Biochemist: The target is a cation transporter from Thermaceae, or possibly one domain of it: MTPETSIRVGYLAVSGLTCADCAEEVQEALLEAEGVRMAAVFPEEGLAAVAYAPKITRRANLLLLVKAAAITHGRDYQAGWMGSRRMLGGEE
The starting binder is a nanobody, numbered sequentially along the chain: QVQLQESGGGLVQAGDSLRLSCTTSGSGSNVEVYGWFRQAPGEEREFGASILRGGGAKYADSVKGRFTISRDNAKNTVYLQMNSLKAEDTAVYYCAAISYLGGVSYEDLVYWGQGTQVTVSS

Backbone model:
């Protein structure tokens, strides 16, 4: 098996990040996915950027992880997919 | 604009340790997450480790237990401590950052350094 070398950056619109810990909760939740390598959440911009391996982790799983974190922590935040671009390897 | 500069690479013997540094400069020094990647000769660049502003780290299986990523937010610097180096760790090591600068497209959040060569002789 070839080591994972295809990485994309997914962009998520994130709303409802109204609490002090909300951005960190989302960031940590995204990083729980096996294929996620880096995750940054920018609450003032309502934006998350996630470097992930699409062969391991699908975009739908990323959205579900944010939803699960909101439920776990009793929050109202949510995410929607904005698109992605190549970071390493793979198709553009 | 964010610029990343790696340093600390060099030629070492198997079993040695080496510490890489990557310093962020420019008006957008608010780096949310750093990553270290590497590219061996003739291979594609691969993930090694990443670290959040708060210190949470993630590692590729191939380096787990031997490499430690850390950061000093006051110095805008990320480090990669590489212990028990092996010949297969020979690669150019690249620093990457995800940072948001106001006034840029959200698609321009990822920045790369130019790389530093690490060569491990047996």
Structures and changes in binding alike are computed here; nothing has been measured. The first step is G54N + E107R. The binder's Gly54 has no steady contact, while Glu107 lies against the target's Tyr11 and Arg85 and its backbone hydrogen-bonds to Arg85. Would this variant bind less well than the best design so far?

Structural biologist: No, it is predicted to bind better, so both mutations carry forward. Asn54 now hydrogen-bonds to the target's Glu24, and Arg107 stays against Tyr11, with backbone hydrogen bonds to Tyr11 and Arg85. Asparagine probably helps by offering a polar group that glycine lacks, but the two mutations aren't separated.

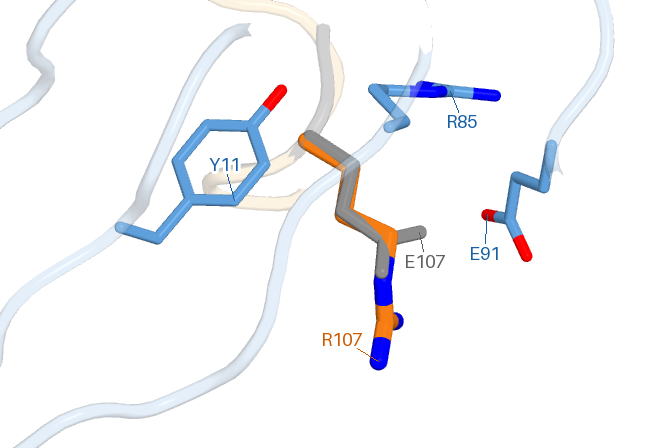
Close-up of E107R, with the old side chain gray, the new one orange, and the target's Tyr11, Arg85 and Glu91 blue. Each close-up shows one of several predicted models, with close polar atoms joined by dashes; the text follows the consensus of the predictions, so the two can differ.

Biochemist: Next, S50K + I98Q. Ser50's side chain hydrogen-bonds to the backbone of the target's Arg37, and Ile98 nestles against Met38, Ala40 and Phe42. Helps, hurts, or neutral?

Structural biologist: Hurts, and badly, by prediction. The model gives no trustworthy pose, so there are no new contacts to read. Polar glutamine likely suits that nonpolar pocket poorly, though Lys50 may share the blame.

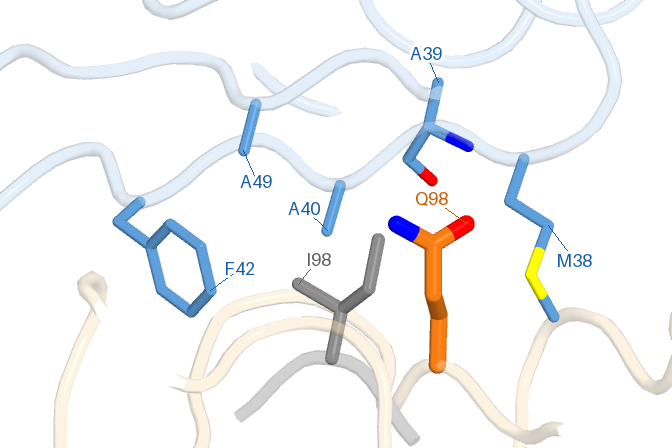
Close-up of I98Q, with the target's Met38, Ala39, Ala40, Phe42 and Ala49.

Biochemist: Then S50E + L52I. Ser50 holds the backbone of Arg37 as before, and Leu52 rests on the target's Gln27 and Leu31. Is the variant better, worse, or the same as the best design so far?

Structural biologist: Much worse, according to the predictions, and again without a reliable pose. Lysine and glutamate have opposite charges, yet both appear in failed variants at position 50. That hints that size matters more than charge there, although each had a partner mutation.

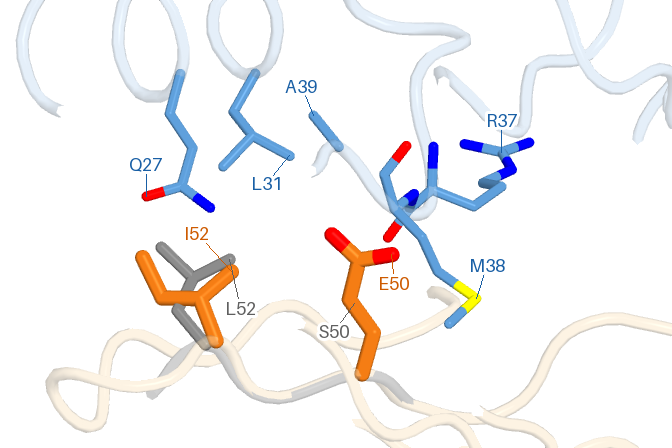
Close-up of L52I and S50E, with the variant laid onto the earlier design's pose and the target's Gln27, Leu31, Arg37, Met38 and Ala39 shown.

Biochemist: Now V33A + K58R + R107Y. Val33 touches the target's Met38 and Ala40. Lys58's side chain hydrogen-bonds to the backbone of Leu31, Ala33 and Val36 and lies along Val36. Arg107 sits on Tyr11, with its backbone bonded to Tyr11 and Arg85. Is binding higher or lower afterwards?

Structural biologist: Far lower, as modelled. Ala33 only grazes Met38 and Ala39. Arg58 keeps just the bond to Leu31's backbone, while Tyr107 meets Tyr11 and Arg85. The lost hydrogen bonds at position 58 are a plausible cost, but three mutations changed at once.

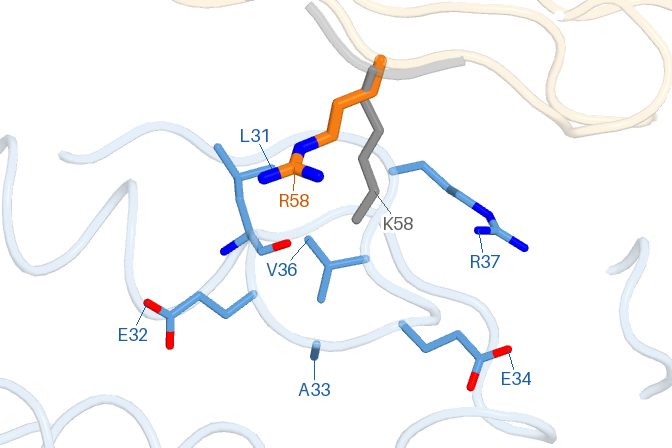
Close-up of K58R, with the target's Leu31, Glu32, Ala33, Glu34, Val36 and Arg37.

Biochemist: The next step is I98V + Y106F. Ile98 contacts the target's Met38, Ala40 and Phe42; Tyr106 contacts Tyr11, Leu47 and Met82. What's the binding verdict?

Structural biologist: Unfavorable: weaker predicted binding. Val98 reaches only Ala40, whereas Phe106 keeps all three of tyrosine's neighbors. Valine's smaller side chain probably fills the pocket less well. The contacts show no cost for Y106F, but they can't rule one out.

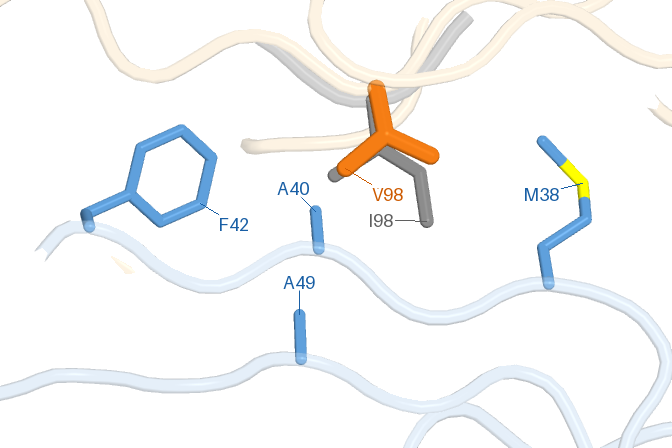
Close-up of I98V, with the target's Met38, Ala40, Phe42 and Ala49.

Biochemist: Consider G35L + Y100L. Gly35 just brushes the target's Met38, and Tyr100 lies against Phe42, Glu45 and Leu47. Is this likely to hurt the interaction?

Structural biologist: Yes, severely, on the model's evidence. No dependable pose comes back, so the contacts can't say why. Leucine may simply be too bulky where glycine has no side chain, but the loss of Tyr100's aromatic ring is an equal suspect.

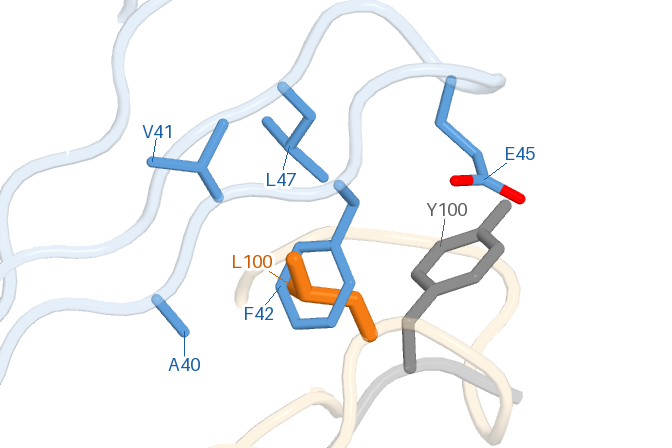
Close-up of Y100L, with the variant laid onto the earlier design's pose and the target's Ala40, Val41, Phe42, Glu45 and Leu47 shown.

Biochemist: Next comes I98L + Y106S + V110E. Ile98 and Tyr106 have the contacts already described, and Val110 touches the target's Val9 and Met87. Would this variant bind less well than the best design so far?

Structural biologist: Yes, far less well, by prediction. Leu98 touches Met38 and Ala49 but leaves Ala40 and Phe42. Ser106 keeps only Leu47, and Glu110 only Met87. The shared theme is probably lost nonpolar contact, with no way to rank the three.

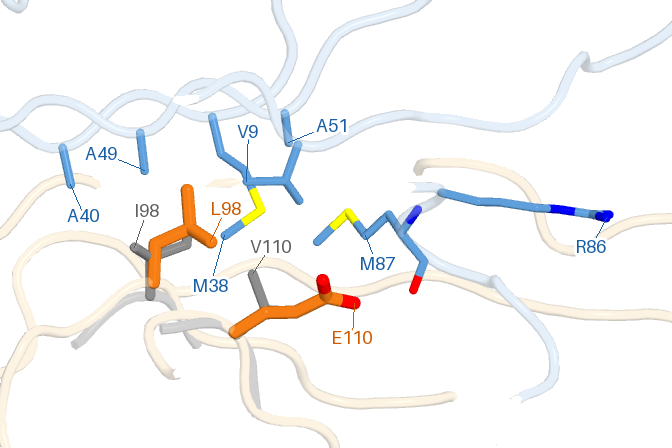
Close-up of I98L and V110E, with the target's Val9, Met38, Ala40, Ala49, Ala51, Arg86 and Met87.

Biochemist: Take G56R + L101Q + G102P. None of Gly56, Leu101 or Gly102 has a steady contact with the target. Rate it: helps, hurts, or neutral?

Structural biologist: Helps, the predictions say, and all three mutations carry forward. Arg56 forms a salt bridge with the target's Glu28, and Asn54 gains a hydrogen bond to the same residue. Gln101 and Pro102 still touch nothing steadily. Opposite charges make Arg56 the likeliest contributor, though it isn't tested alone.

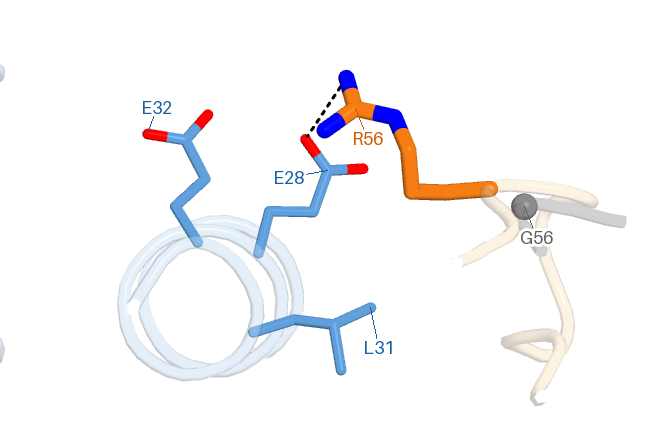
Close-up of G56R, with the target's Glu28, Leu31 and Glu32.

Biochemist: Then V33W + K58M. Val33 sits on the target's Met38, and Lys58 still bonds to the backbone of Leu31, Ala33 and Val36. Better, worse, or the same?

Structural biologist: Much worse, as computed. Trp33 gains neighbors, touching Leu31, Met38, Ala39 and Ala40 and hydrogen-bonding to Ala39's backbone. Met58 rests on Val36 and Arg37 without a hydrogen bond, and Asn54 loses its bonds to Glu24 and Glu28. Methionine's inability to replace lysine's hydrogen bonds is a reasonable explanation, but Trp33 may also contribute.

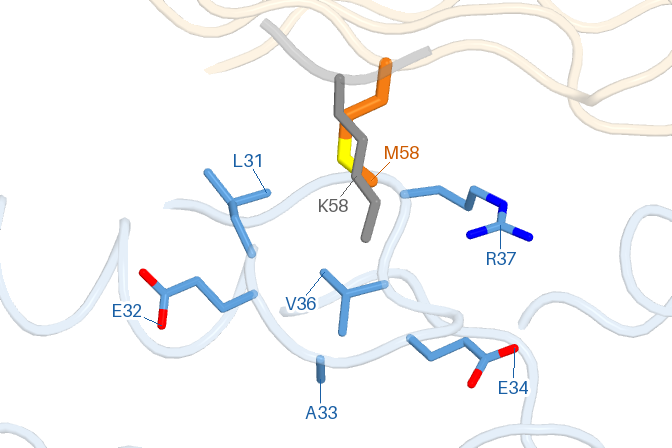
Close-up of K58M, with the target's Leu31, Glu32, Ala33, Glu34, Val36 and Arg37.

Biochemist: Now G35N + V110P. Gly35 brushes the target's Met38, and Val110 rests on Val9 and Met87. Is predicted binding higher or lower?

Structural biologist: Far lower, with no pose worth interpreting. Proline restricts the backbone and could disturb the loop, but Asn35 could equally be at fault.

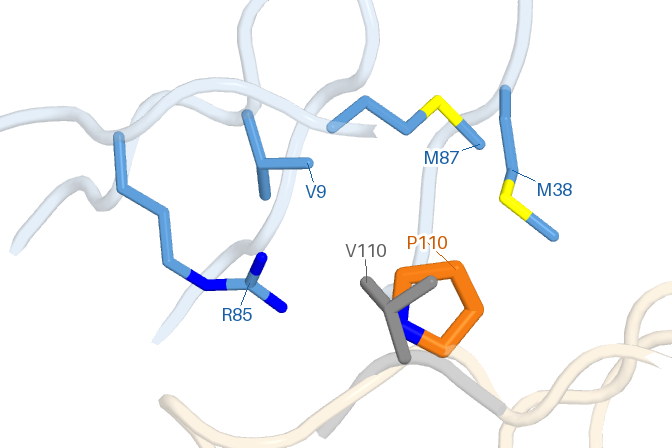
Close-up of V110P, with the target's Val9, Met38, Arg85 and Met87.

Biochemist: The next pair is Y34L + L109P. Tyr34 skims the target's Met38, and Leu109 touches Phe42. What's the verdict?

Structural biologist: Unfavorable: binding is predicted to weaken. Leu34 skims Met38 just as tyrosine did. Pro109 moves to Tyr11, while Tyr106 loses both Tyr11 and Leu47. Proline's rigidity may have shifted Tyr106, which would fit the loss.

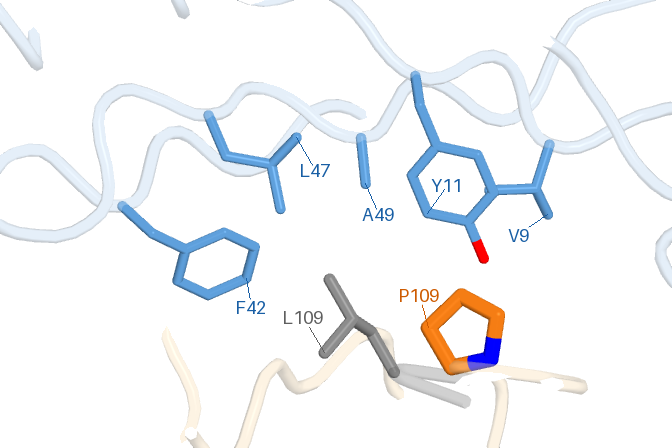
Close-up of L109P, with the target's Val9, Tyr11, Phe42, Leu47 and Ala49.

Biochemist: Consider G35S + D108N. Gly35 brushes the target's Met38, and Asp108 comes only fleetingly near Arg85. Is this likely to hurt the interaction?

Structural biologist: Yes, the model expects weaker binding. Ser35 now rests on Met38, Asn108 has no steady contact, and Asn54 loses its hydrogen bonds to Glu24 and Glu28. The lost bonds fit the result, but the contacts don't show which mutation caused them.

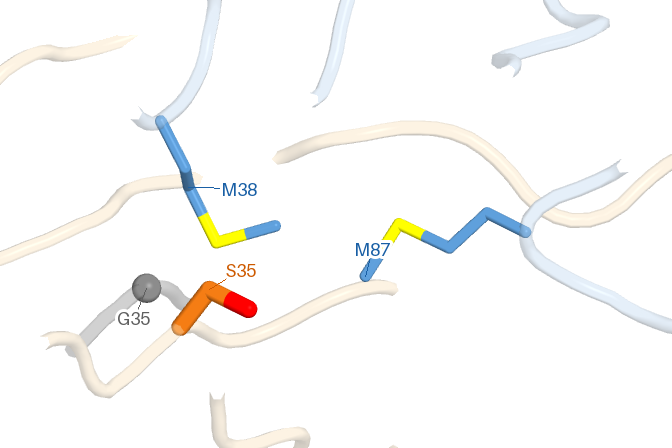
Close-up of G35S, with the target's Met38 and Met87.

Biochemist: Next, E32I + V33Y. Glu32 lies against the target's Ala40 and Phe42, and Val33 against Met38. Would this variant bind less well than the best design so far?

Structural biologist: Yes, far less well, by prediction. Ile32 keeps both of glutamate's neighbors, and Tyr33 touches Met38 and Ala39. Elsewhere, Leu52 leaves Leu31, and Asn54 again loses Glu24 and Glu28. Tyr33's bulk may disturb these neighbors; Trp33 came with the same Asn54 losses.

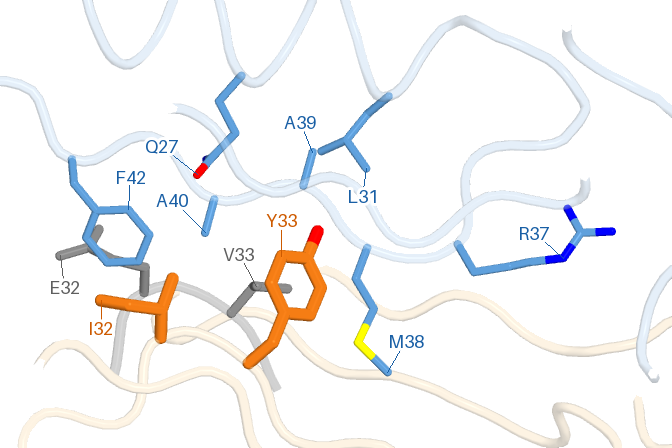
Close-up of V33Y and E32I, with the target's Gln27, Leu31, Arg37, Met38, Ala39, Ala40 and Phe42.

Biochemist: Then E32D + A96H. Glu32 contacts the target's Ala40 and Phe42, while Ala96 only grazes Met38 and Met87. Helps, hurts, or neutral?

Structural biologist: Hurts, with a large predicted drop. Asp32 keeps Phe42 alone. His96 settles on Met38 and Met87, but Ile98 loses Phe42, Lys58 loses Val36 and Asn54 loses Glu28. The larger histidine may be crowding its surroundings, though Asp32 can't be cleared.

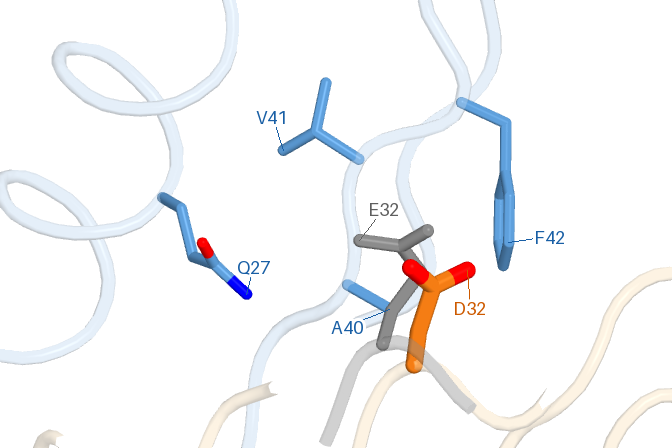
Close-up of E32D, with the target's Gln27, Ala40, Val41 and Phe42.

Biochemist: Take V33I + Y34V + R107F. Val33 sits on the target's Met38, Tyr34 skims it, and Arg107 sits on Tyr11 with backbone bonds to Tyr11 and Arg85. Better, worse, or the same?

Structural biologist: About the same, as predicted, so the best design so far stands unchanged. Ile33 touches Leu31, Met38 and Ala39, and Val34 still skims Met38. Phe107 spreads over Tyr11, Met82, Gly83 and Arg85 but keeps only the backbone bond to Tyr11. Meanwhile, Tyr106 loses Tyr11. Gains and losses may roughly cancel.

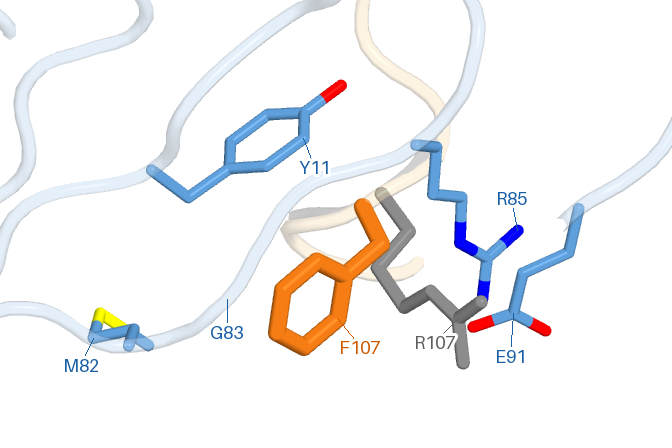
Close-up of R107F, with the target's Tyr11, Met82, Gly83, Arg85 and Glu91.

Biochemist: Now N30R + L52N. Asn30 has no steady contact, and Leu52 rests on the target's Leu31. Is binding higher or lower?

Structural biologist: Higher, by prediction, and both mutations carry forward. Asn52 hydrogen-bonds to the target's Gln27 and to Ala39's backbone. Asn54 also gains Gln27 while giving up Glu28. Arg30 still touches nothing steadily. A polar side chain beside polar Gln27 is the likely benefit, though Arg30's share is unknown.

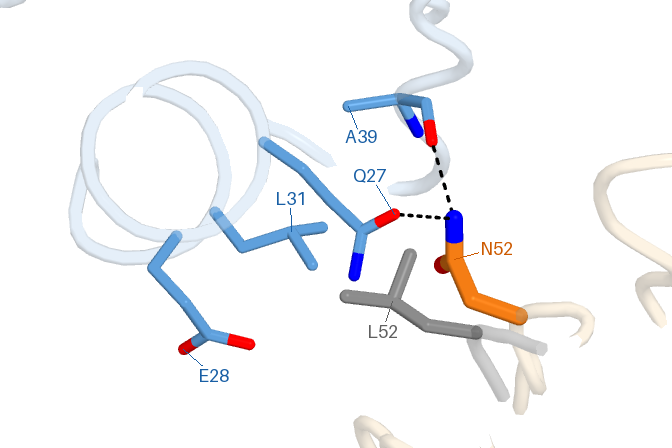
Close-up of L52N, with the target's Gln27, Glu28, Leu31 and Ala39.

Biochemist: The next step is N52L + V110F, which restores the starting leucine at 52. Asn52 has the hydrogen bonds just described, and Val110 touches the target's Val9 and Met87. What's the verdict?

Structural biologist: Unfavorable: weaker predicted binding. Leu52 rests on Gln27 and Leu31 but cannot hydrogen-bond through its side chain, and Asn54 loses Gln27 too. Phe110 adds Ala49 and Ala51 to valine's contacts, evidently without making up the difference. The lost polar contacts are the likelier reason.

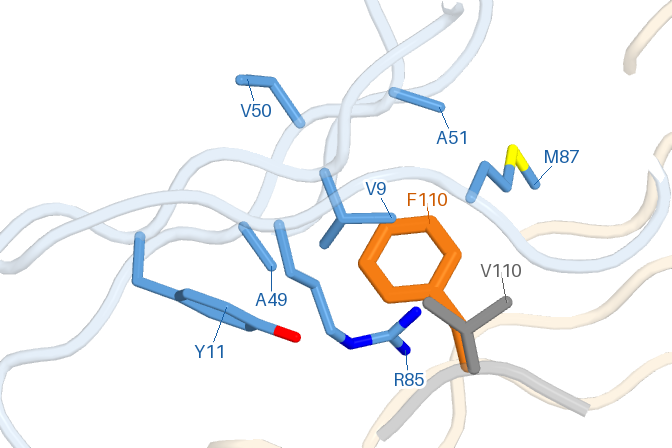
Close-up of V110F, with the target's Val9, Tyr11, Ala49, Val50, Ala51, Arg85 and Met87.

Biochemist: And G35D + R107Y? Gly35 brushes the target's Met38, while Arg107 sits on Tyr11 and bonds to it through its backbone. Is this likely to hurt the interaction?

Structural biologist: Yes, severely, according to the model, which offers no usable pose. A charged aspartate beside nonpolar Met38 is a plausible culprit, but Tyr107 changed at the same time.

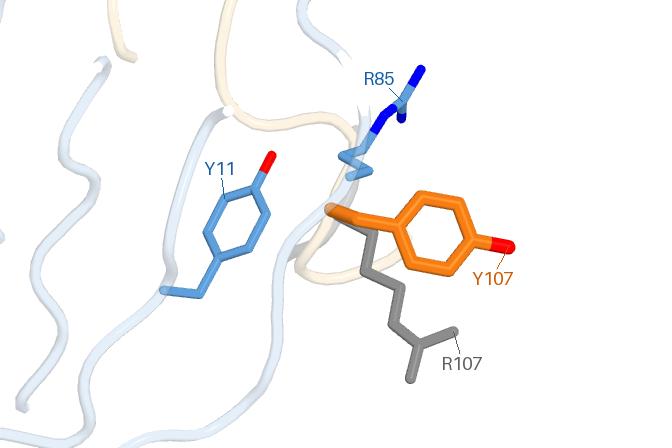
Close-up of R107Y, with the target's Tyr11 and Arg85.

Biochemist: Which design comes out on top?

Structural biologist: The one from the N30R + L52N step, which also carries G54N, E107R, G56R, L101Q and G102P. It is predicted to bind far better than the start, with a confidently modelled interface: QVQLQESGGGLVQAGDSLRLSCTTSGSGSRVEVYGWFRQAPGEEREFGASINRNGRAKYADSVKGRFTISRDNAKNTVYLQMNSLKAEDTAVYYCAAISYQPGVSYRDLVYWGQGTQVTVSS

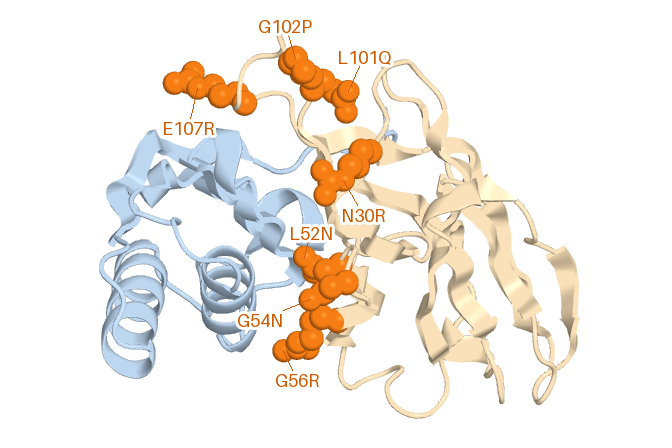
The whole final complex, with the target pale blue, the binder pale orange, and the side chains that differ from the start as orange spheres.

Biochemist: So what does this target want from a binder?

Structural biologist: The predictions favor three kinds of contact. First, the target's nonpolar surface around Met38, Ala40 and Phe42 wants a snug nonpolar fit. Ile98 serves it best; every variant with valine, leucine or glutamine there fares worse. Val33 suits its spot, and isoleucine appears tolerable. Val110 covers Val9 and Met87, and variants with glutamate, proline or phenylalanine all lose ground. Tyr100 and Tyr106 add aromatic contact.

Second, the helix bearing Glu24, Gln27 and Glu28 wants polar or positive partners: Asn52, Asn54 and Arg56.

Third, the target's exposed backbone wants hydrogen bonds from Ser50 and Lys58. No replacement tried at either position holds up.

Biochemist: And what should be avoided?

Structural biologist: Avoid adding a side chain at Gly35, since all four variants that do so are predicted to be worse. Be wary of bulk at 33 or 96, of proline at 109 or 110, and of changing Glu32. Position 107 looks more forgiving, with arginine and phenylalanine both acceptable, though tyrosine appears only in failed combinations. Nearly all these lessons come from mutations made together, so they are leads to test singly, not settled rules.